# A nanobody against the helical face of a STAS domain-containing protein

The surface covered by this nanobody was mostly helical, with small and hydrophobic side chains in the middle and charged residues and loops around them. It belonged to a STAS domain-containing protein from Pseudomonadota.

Target sequence: MDEHAPSGECCGSAAACVFAKALLARTAACELAQRSSLGEQELIVCGSPMARVDCATVAALLHERARFALRLPAPGRPLMHVHALRLQCGGLAALTEVMGGHADVHRLVAAAHERRGGLADLPWDRIVPTVAGWQPRRRAARRE

Starting nanobody: EVQLVESGGGLVQAGGSLRLSCVASGILSSLEVAAWYRQPPGNERDWVATIYGGYAMYADSVKGRFTVSRDNAKNTLYLQMNSLEPEDTATYYCWDILRQIWGQGTLVTVSS

Backbone model:
């Protein structure tokens, strides 16, 4: 019996969606996402290992580019939930804005990778402030 | 299991150059999506460069001086460091983005 580690796959598994928090929060959708429930846990698995590599690359760059704005630790350390939400939801929102409105995460990420100059030429000077300033959409007190 | 081993560090005078290597060992590990970080004495690890899909990105502090590259046949990631400054003194680490593992690090010391 061991460290309350979940018996399922951890978030670093080869199959887990890299933007799972955004999909679970329903601020994004992905045609490759496979949802499942195990007990009280919702899991989002990527249907394409190749596409997951592209998403992992984008997520890694979002982390490093926003690292000082959000005061994030180096990769490999746990993130506070609010920071993970900003990176995932805010990152996808910022990317959608600069790429011209792809609604699907897979299509959005694929388009970003196919830009001339690749991910390096994205307007990170616009993306980072959007990530850092991202807020959940509610009128604050939806729940009172 | 996959292990990452960095090498090529050492003492170099300001203005000099070094090339670091990171070799991934184990069953068919891939450094196709990987990064270099560095940890100056007494500080946290700072991002240096990321390589993916034939492209590279760099931290502003190293742009134009450092070049990351990869040799797929040797499963080796390189960091060419030119025009070194004392502020580049750090332990340099290789990071496998997909597997979320670090190498052991190689120390670079740049003297004035």
């Amino acid at each position: 019996m061991d460290e309350h580690a979940p018996s399922g796959e951890c978030c670093g598994s080869a199959a887990a969606c890299v933007f799972a928090k955004a999909l679970l929060a329903r601020t994004a959708a992905c045609e490759l996402a496979q949802r499942s429930s195990l007990g009280e846990q919702e899991l989002i698995v990527c249907g394409s290992p190749m596409a997951r590599v592209d998403c992992a690359t984008v997520a890694a760059l979002l982390h490093e580019r926003a690292r000082f704005a959000l005061r994030l630790p180096a990769p490999g350390r746990p993130l506070m939930h609010v920071h993970a939400l900003r990176l995932q939801c805010g990152g996808l929102a910022a990317l959608t804005e600069v790429m011209g409105g792809h609604a699907d995460v897979h299509r959005l990420v694929a388009a970003a990778h196919e830009r001339r100059g690749g991910l390096a030429d994205l307007p990170w000077d616009r993306i980072v402030p959007t990530v850092a300033g991202w807020q959940p959409r509610r009128r604050a007190a939806r729940r009172e | 299991e996959v292990q990452l081993v960095e090498s090529g560090g050492g003492l170099v005078q300001a203005g000099g150059s070094l090339r670091l290597s990171c070799v991934a060992s184990g069953i068919l590990s891939s450094l196709e999506v990987a990064a270099w970080y560095r940890q100056p004495p007494g500080n946290e690890r700072d991002w240096v460069a990321t390589i993916y899909g034939g492209y590279a990105m760099y931290a502003d502090s190293v742009k134009g001086r450092f070049t990351v590259s990869r040799d797929n046949a040797k499963n080796t990631l390189y960091l060419q460091m030119n025009s070194l400054e004392p502020e580049d003194t750090a332990t340099y680490y290789c990071w496998d983005i997909l597997r979320q593992i670090w190498g052991q690090g190689t120390l670079v010391t740049v003297s004035s």

All structures, and all verdicts on whether binding rose, fell or held, were computed rather than measured. Numbering runs sequentially along each chain, without an antibody scheme.

In the starting model, the binder's three recognition loops met the target's helical face. V33 of CDR1 lay against target T57, T50 and M57 of CDR2 against target L61, and I97 and L98 of CDR3 against target A60 and V53, respectively. The binder's framework covered target E64 and P75.

## CDR1 and its neighbors on the helix

The first mutant changed V to L at position 33, and its predicted recognition of the target was far poorer than the starting design's. Leucine kept valine's contact with target T57 and added A56, but binder Y52 lost its contact with target H113. In this background, the longer side chain may have disturbed the seating of CDR2.

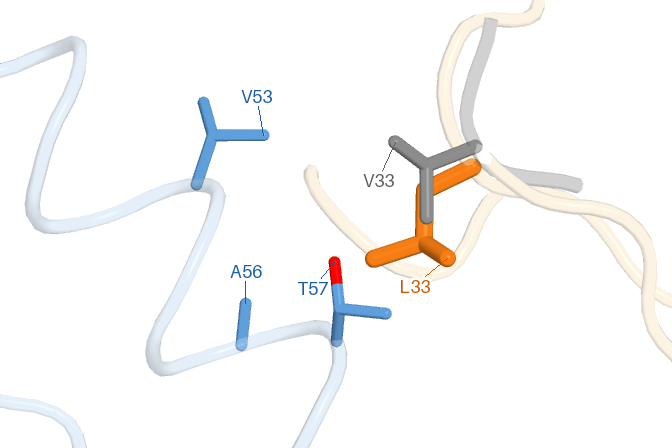
V to L at position 33, with the old side chain in gray, the new one in orange and target V53, A56 and T57 in blue. Only one of the repeated predictions is pictured each time, with dashes for its possible hydrogen bonds; the text counts only contacts that most of the models share.

With V to Y at position 33 and L to K at position 98, the binder was expected to bind much less strongly than the starting design. The original side chains had rested on target T57 and V53, whereas the mutant could not be placed reliably. Either a bulky ring or a charge might have suited those small partners poorly.

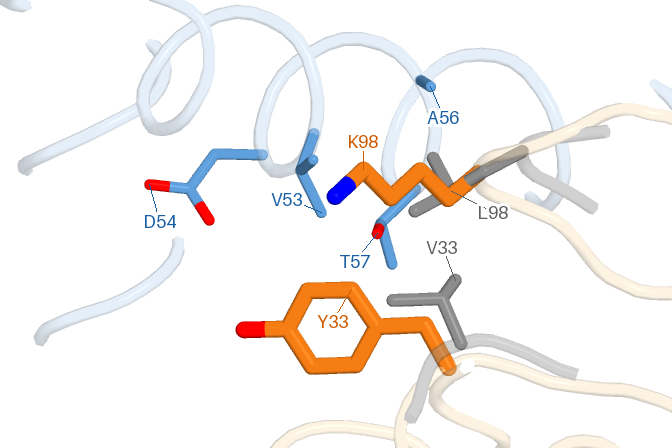
V to Y at position 33 and L to K at position 98, beside target V53, D54, A56 and T57.

Carrying T to N at position 50 and I to D at position 97, the binder was predicted to attach far less firmly. No dependable binding geometry emerged. The old partners, target L61 and A60, had no side-chain groups able to hydrogen-bond with an amide or carboxylate, so burying either newcomer was probably costly.

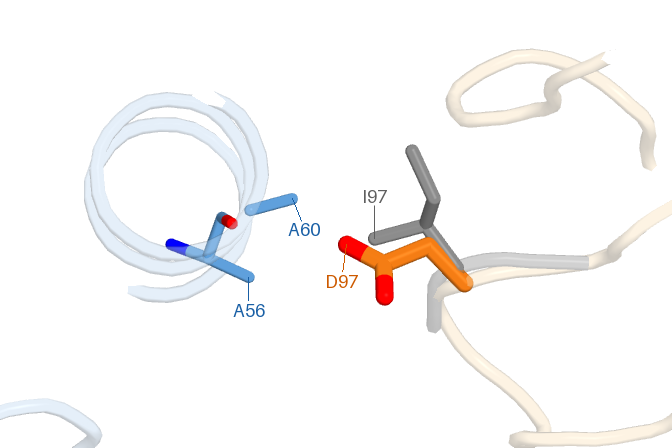
I to D at position 97, laid onto the earlier design's pose near target A56 and A60.

Introduced together, V to F at position 33 and Y to F at position 55 severely compromised the computed affinity. Valine had touched target T57, and tyrosine target G117 and G118, but the mutant's contacts were too uncertain to read. Crowding at position 33 was plausible, though it could not be separated from the loss of the tyrosine hydroxyl.

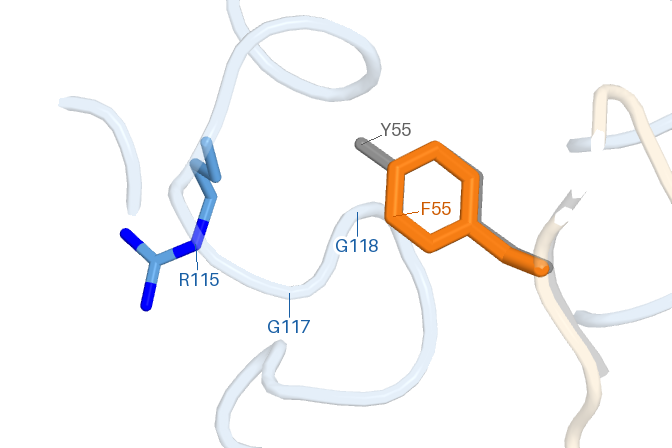
Y to F at position 55, with target R115, G117 and G118.

With V to H at position 33 and Y to Q at position 55, the binder was greatly impaired in modelled binding. The same contacts were at stake, and again no clear arrangement replaced them. Histidine brought a polar ring where a compact hydrocarbon had been, while glutamine removed an aromatic surface. Either could have mattered.

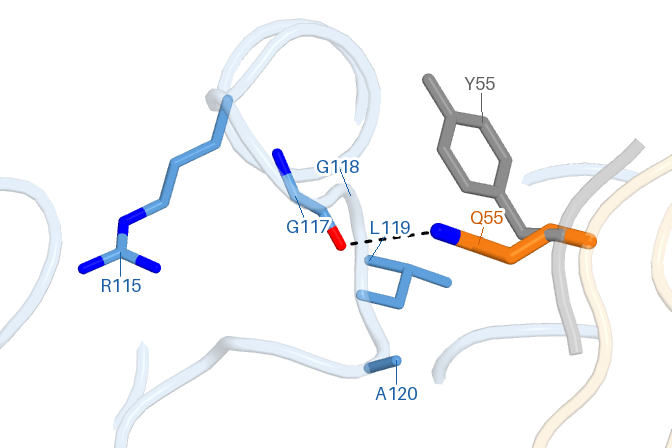
Y to Q at position 55, near target G117, G118, L119 and A120.

For V to A at position 33 with Q to K at position 100, the computed verdict was strongly unfavorable. Alanine only grazed target T57, and lysine lost glutamine's faint contact with target G76. Binder Y52 also lost its hydrogen bond to the backbone of target L119. Removing valine's two methyl groups may have left the interface underfilled, although the lysine could have contributed.

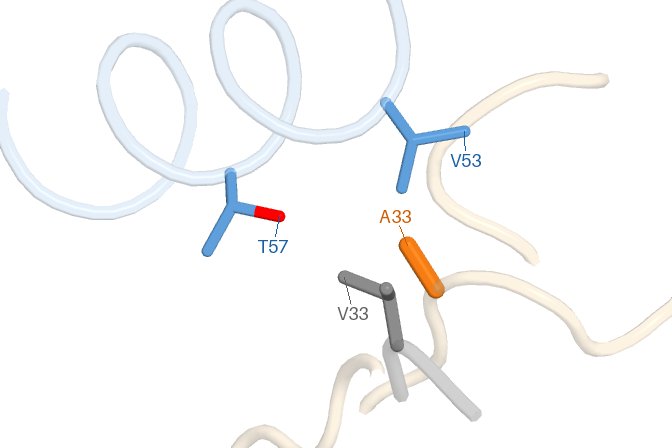
V to A at position 33, facing target V53 and T57.

In the mutant with Y to T at position 55 and I to P at position 97, predicted recognition was far poorer than in the starting design, still the best design so far. No trustworthy model showed what became of the contacts with target G117, G118 and A60. Proline restricts the backbone and might have reshaped CDR3, but its effect was not isolated.

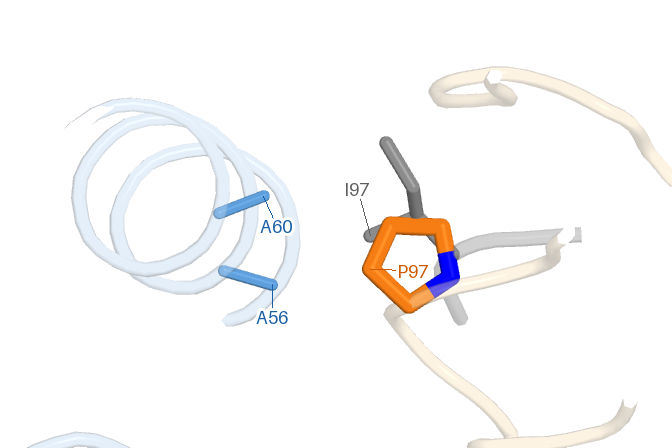
I to P at position 97, beside target A56 and A60.

## CDR2 and the patch around target L61

Changing E to Q at position 32 and M to I at position 57 gave a mutant predicted to bind more strongly than the starting design. Glutamine brushed target V53, where glutamate had made no lasting contact. Methionine had reached target L61, R65, A120 and W124, and isoleucine kept only L61 and A120.

A branched, less flexible side chain may have fitted this hydrophobic patch at a lower cost in lost motion, or removing the charge at position 32 may have helped. Neither mutation could take the credit alone. Both were carried forward in the new best design so far.

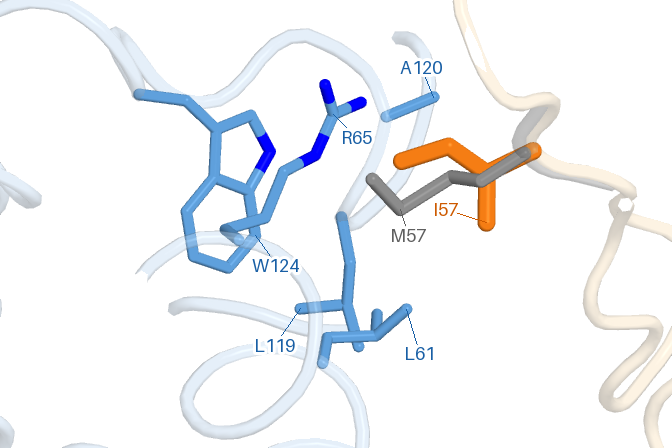
M to I at position 57, among target L61, R65, L119, A120 and W124.

Carrying G to S at position 53, the binder was expected to attach about as firmly as the best design so far. Neither residue made a sustained contact with the target, so the added hydroxyl apparently had little to gain or disrupt. Glycine was retained.

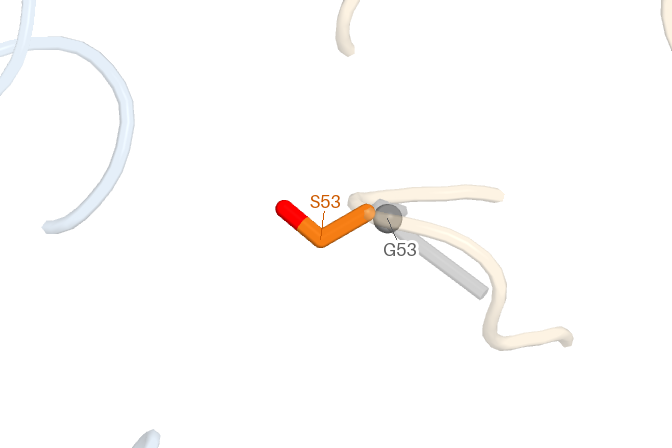
G to S at position 53, with no target residue close enough to be drawn.

## The helix from target R52 to L61 and its flanking loop

Introduced into the binder, V to A at position 33 and L to Y at position 98 gave a much lower predicted affinity. Alanine still met target T57, and tyrosine kept leucine's contact with target V53 while adding R52. These contacts did not explain the loss, although both mutants containing alanine at position 33 had now fared badly.

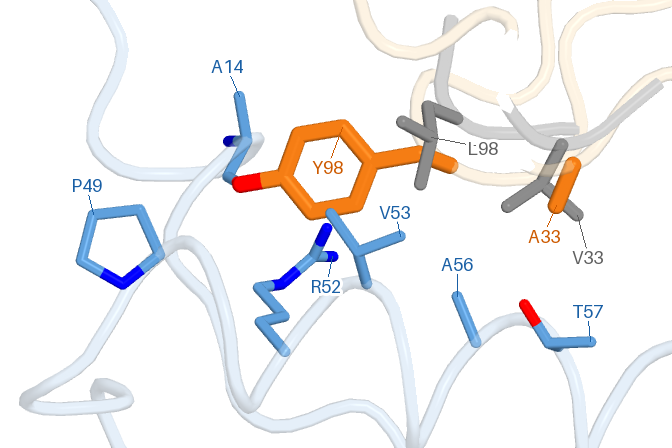
L to Y at position 98 and V to A at position 33, with target R52, V53, A56 and T57.

With T to S at position 50 alone, the binder was severely impaired in computed binding relative to the best design so far. Threonine had rested against target L61, and the serine mutant had no reliable placement. Serine keeps the hydroxyl but lacks threonine's methyl group, which suggested that this small piece of hydrophobic packing, or the rigidity of a branched residue, mattered greatly.

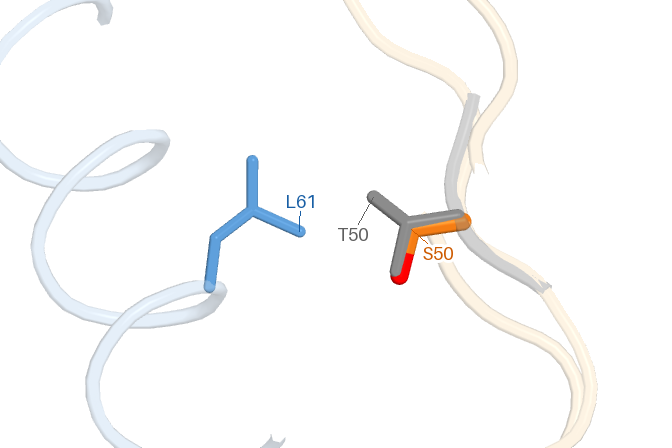
T to S at position 50, laid onto the earlier design's pose beside target L61.

For V to L at position 33 with L to M at position 98, the predicted verdict was strongly unfavorable. Leucine again reached target A56 as well as T57, and methionine preserved the contact with target V53. The losses appeared elsewhere: binder Y52 gave up its hydrogen bond to the backbone of target L119, and binder I97 came away from target A56. Leucine may have competed with I97 for that spot.

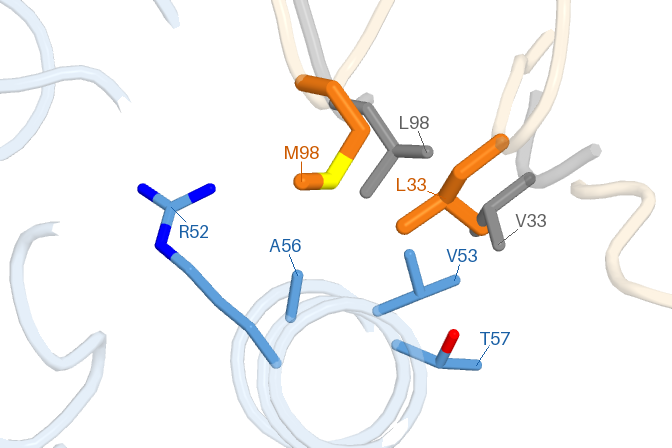
V to L at position 33 and L to M at position 98, near target R52, V53, A56 and T57.

In the mutant with Y to R at position 55 and I to R at position 57, modelled recognition was far poorer than in the best design so far. Tyrosine had only skimmed target G117 and G118, while isoleucine had covered target L61 and A120. The new contacts could not be established. Added positive charge seemed ill suited to a hydrophobic patch bordered by target R65.

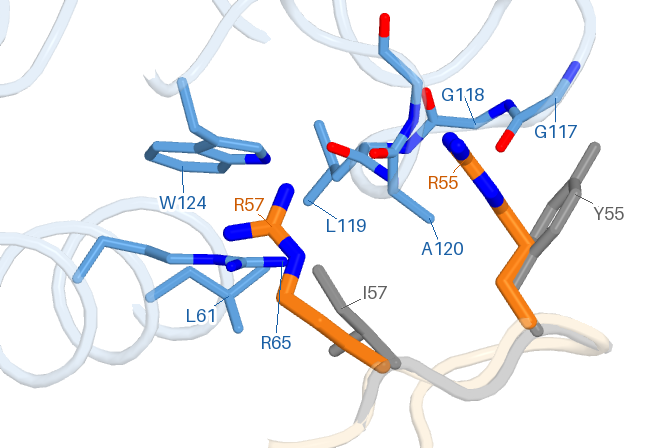
I to R at position 57 and Y to R at position 55, laid onto the earlier design's pose near target L61, R65, G118 and A120.

The mutant with I to Y at position 97 and L to W at position 98 was predicted to bind much less strongly. The aliphatic pair had fitted against target A56, A60 and V53, but the aromatic pair yielded no convincing complex. Two large rings may have kept CDR3 from approaching these short side chains.

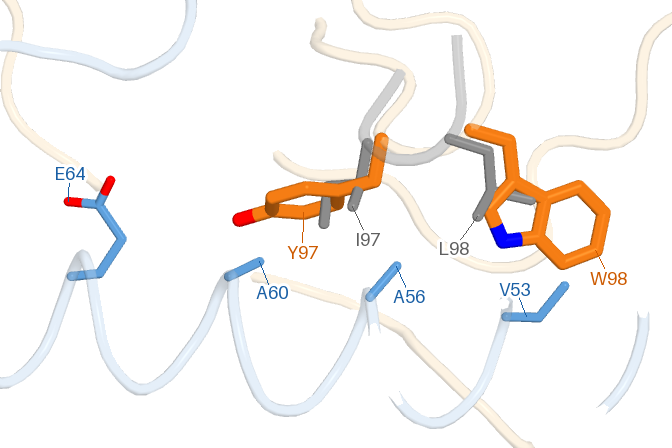
L to W at position 98 and I to Y at position 97, laid onto the earlier design's pose by target V53, A56, A60 and E64.

Carrying Y to G at position 55, the binder was expected to attach more firmly than the best design so far. Tyrosine's contact with target G117 and G118 had been marginal, and glycine made no stable contact, so new packing at this position did not explain the gain. Glycine's backbone freedom may have let CDR2 turn with less strain. This mutation joined Q32 and I57 in the best design so far.

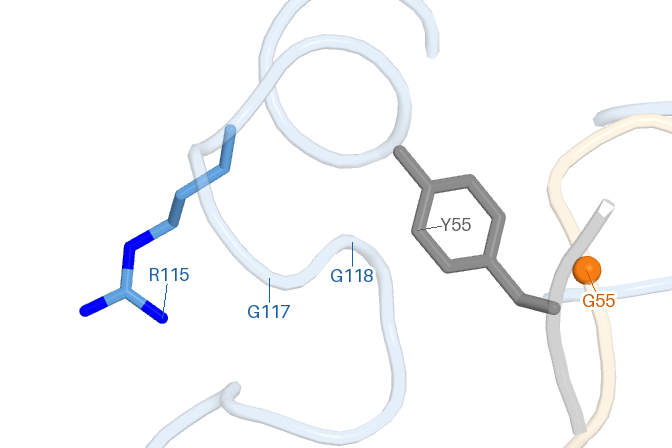
Y to G at position 55, beside target R115, G117 and G118.

## CDR3 and CDR1 around target A56

Introduced alone, I to Y at position 97 lowered the predicted affinity. Isoleucine had spanned target A56 and A60, whereas tyrosine kept only A60. Binder L98 also lost its hold on target V53, and binder Q32 gained contact there. The ring probably shifted CDR3 on the helix, and isoleucine was kept.

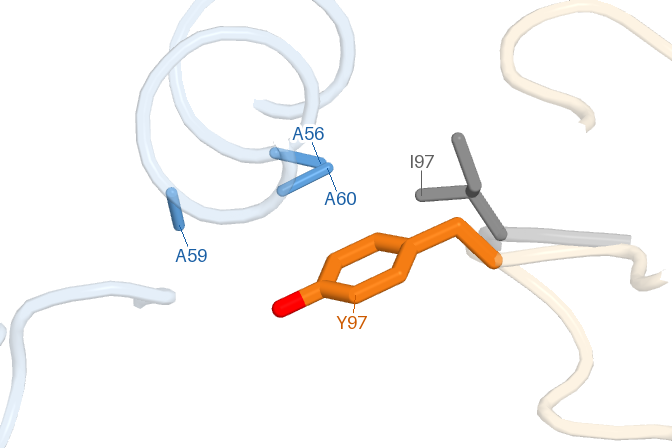
I to Y at position 97, facing target A56, A59 and A60.

With S to A at position 29 and V to L at position 33, the binder was essentially unchanged in computed binding, and neither mutation was kept. Position 29 had no persistent target contact before or after. Leucine once more added target A56 to T57, this time without losses elsewhere. Glycine at position 55 or alanine at position 29 may have helped accommodate it, suggesting that its earlier cost depended on the surrounding sequence.

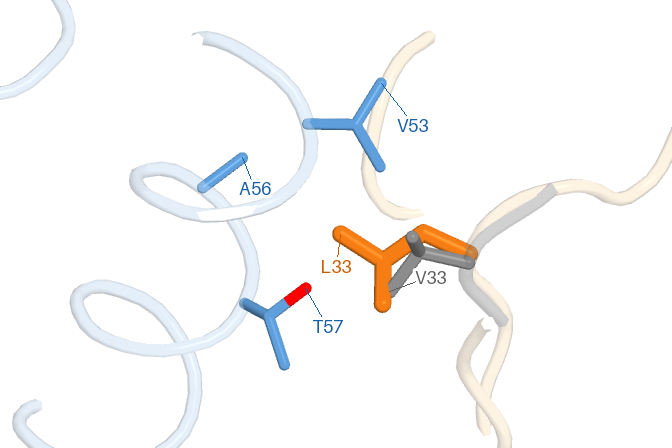
V to L at position 33, with target V53, A56 and T57.

## The interface as a whole

The best design overall carried E to Q at position 32, Y to G at position 55 and M to I at position 57. Its predicted binding was far better than that of the starting design, and its interface was modelled with confidence.

Final sequence: EVQLVESGGGLVQAGGSLRLSCVASGILSSLQVAAWYRQPPGNERDWVATIYGGGAIYADSVKGRFTVSRDNAKNTLYLQMNSLEPEDTATYYCWDILRQIWGQGTLVTVSS

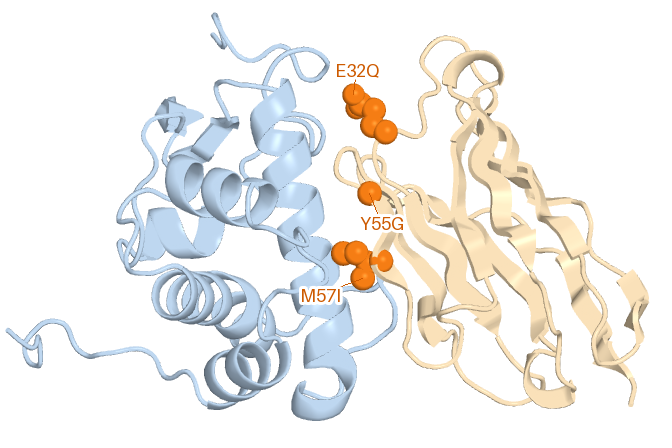
The whole final complex, with the target in pale blue, the binder in pale orange and the side chains that differ from the start as orange spheres.

The predictions favored compact, branched side chains along the target's helix: binder V33 on target T57, T50 on target L61, I97 on target A56 and A60, and L98 on target V53. Binder I57 extended this packing across target L61, L119 and A120, though its benefit was seen only together with neutral Q32. At binder position 55, glycine was preferred to tyrosine.

Around these lay contacts that were never tested by mutation. Binder Y52 lay against target T57, H113 and L119, hydrogen-bonding to the L119 backbone. Binder Y37 and W47 covered target E64, with Y37 supplying a hydrogen bond, while binder W95 and W102 met target P75. Target R67 formed a salt bridge with binder E44 and a hydrogen bond with the backbone of binder R45.

The predictions argued most directly against serine at position 50 and tyrosine at position 97, and leucine at position 33 was at best tolerated. Paired mutations also cautioned, less conclusively, against alanine or rings at position 33, rings at position 98, proline at position 97, and charges at positions 57, 97 and 98. Overall, they favored side chains that fitted this surface while leaving their neighbors' contacts intact, even over ones that reached more of the target.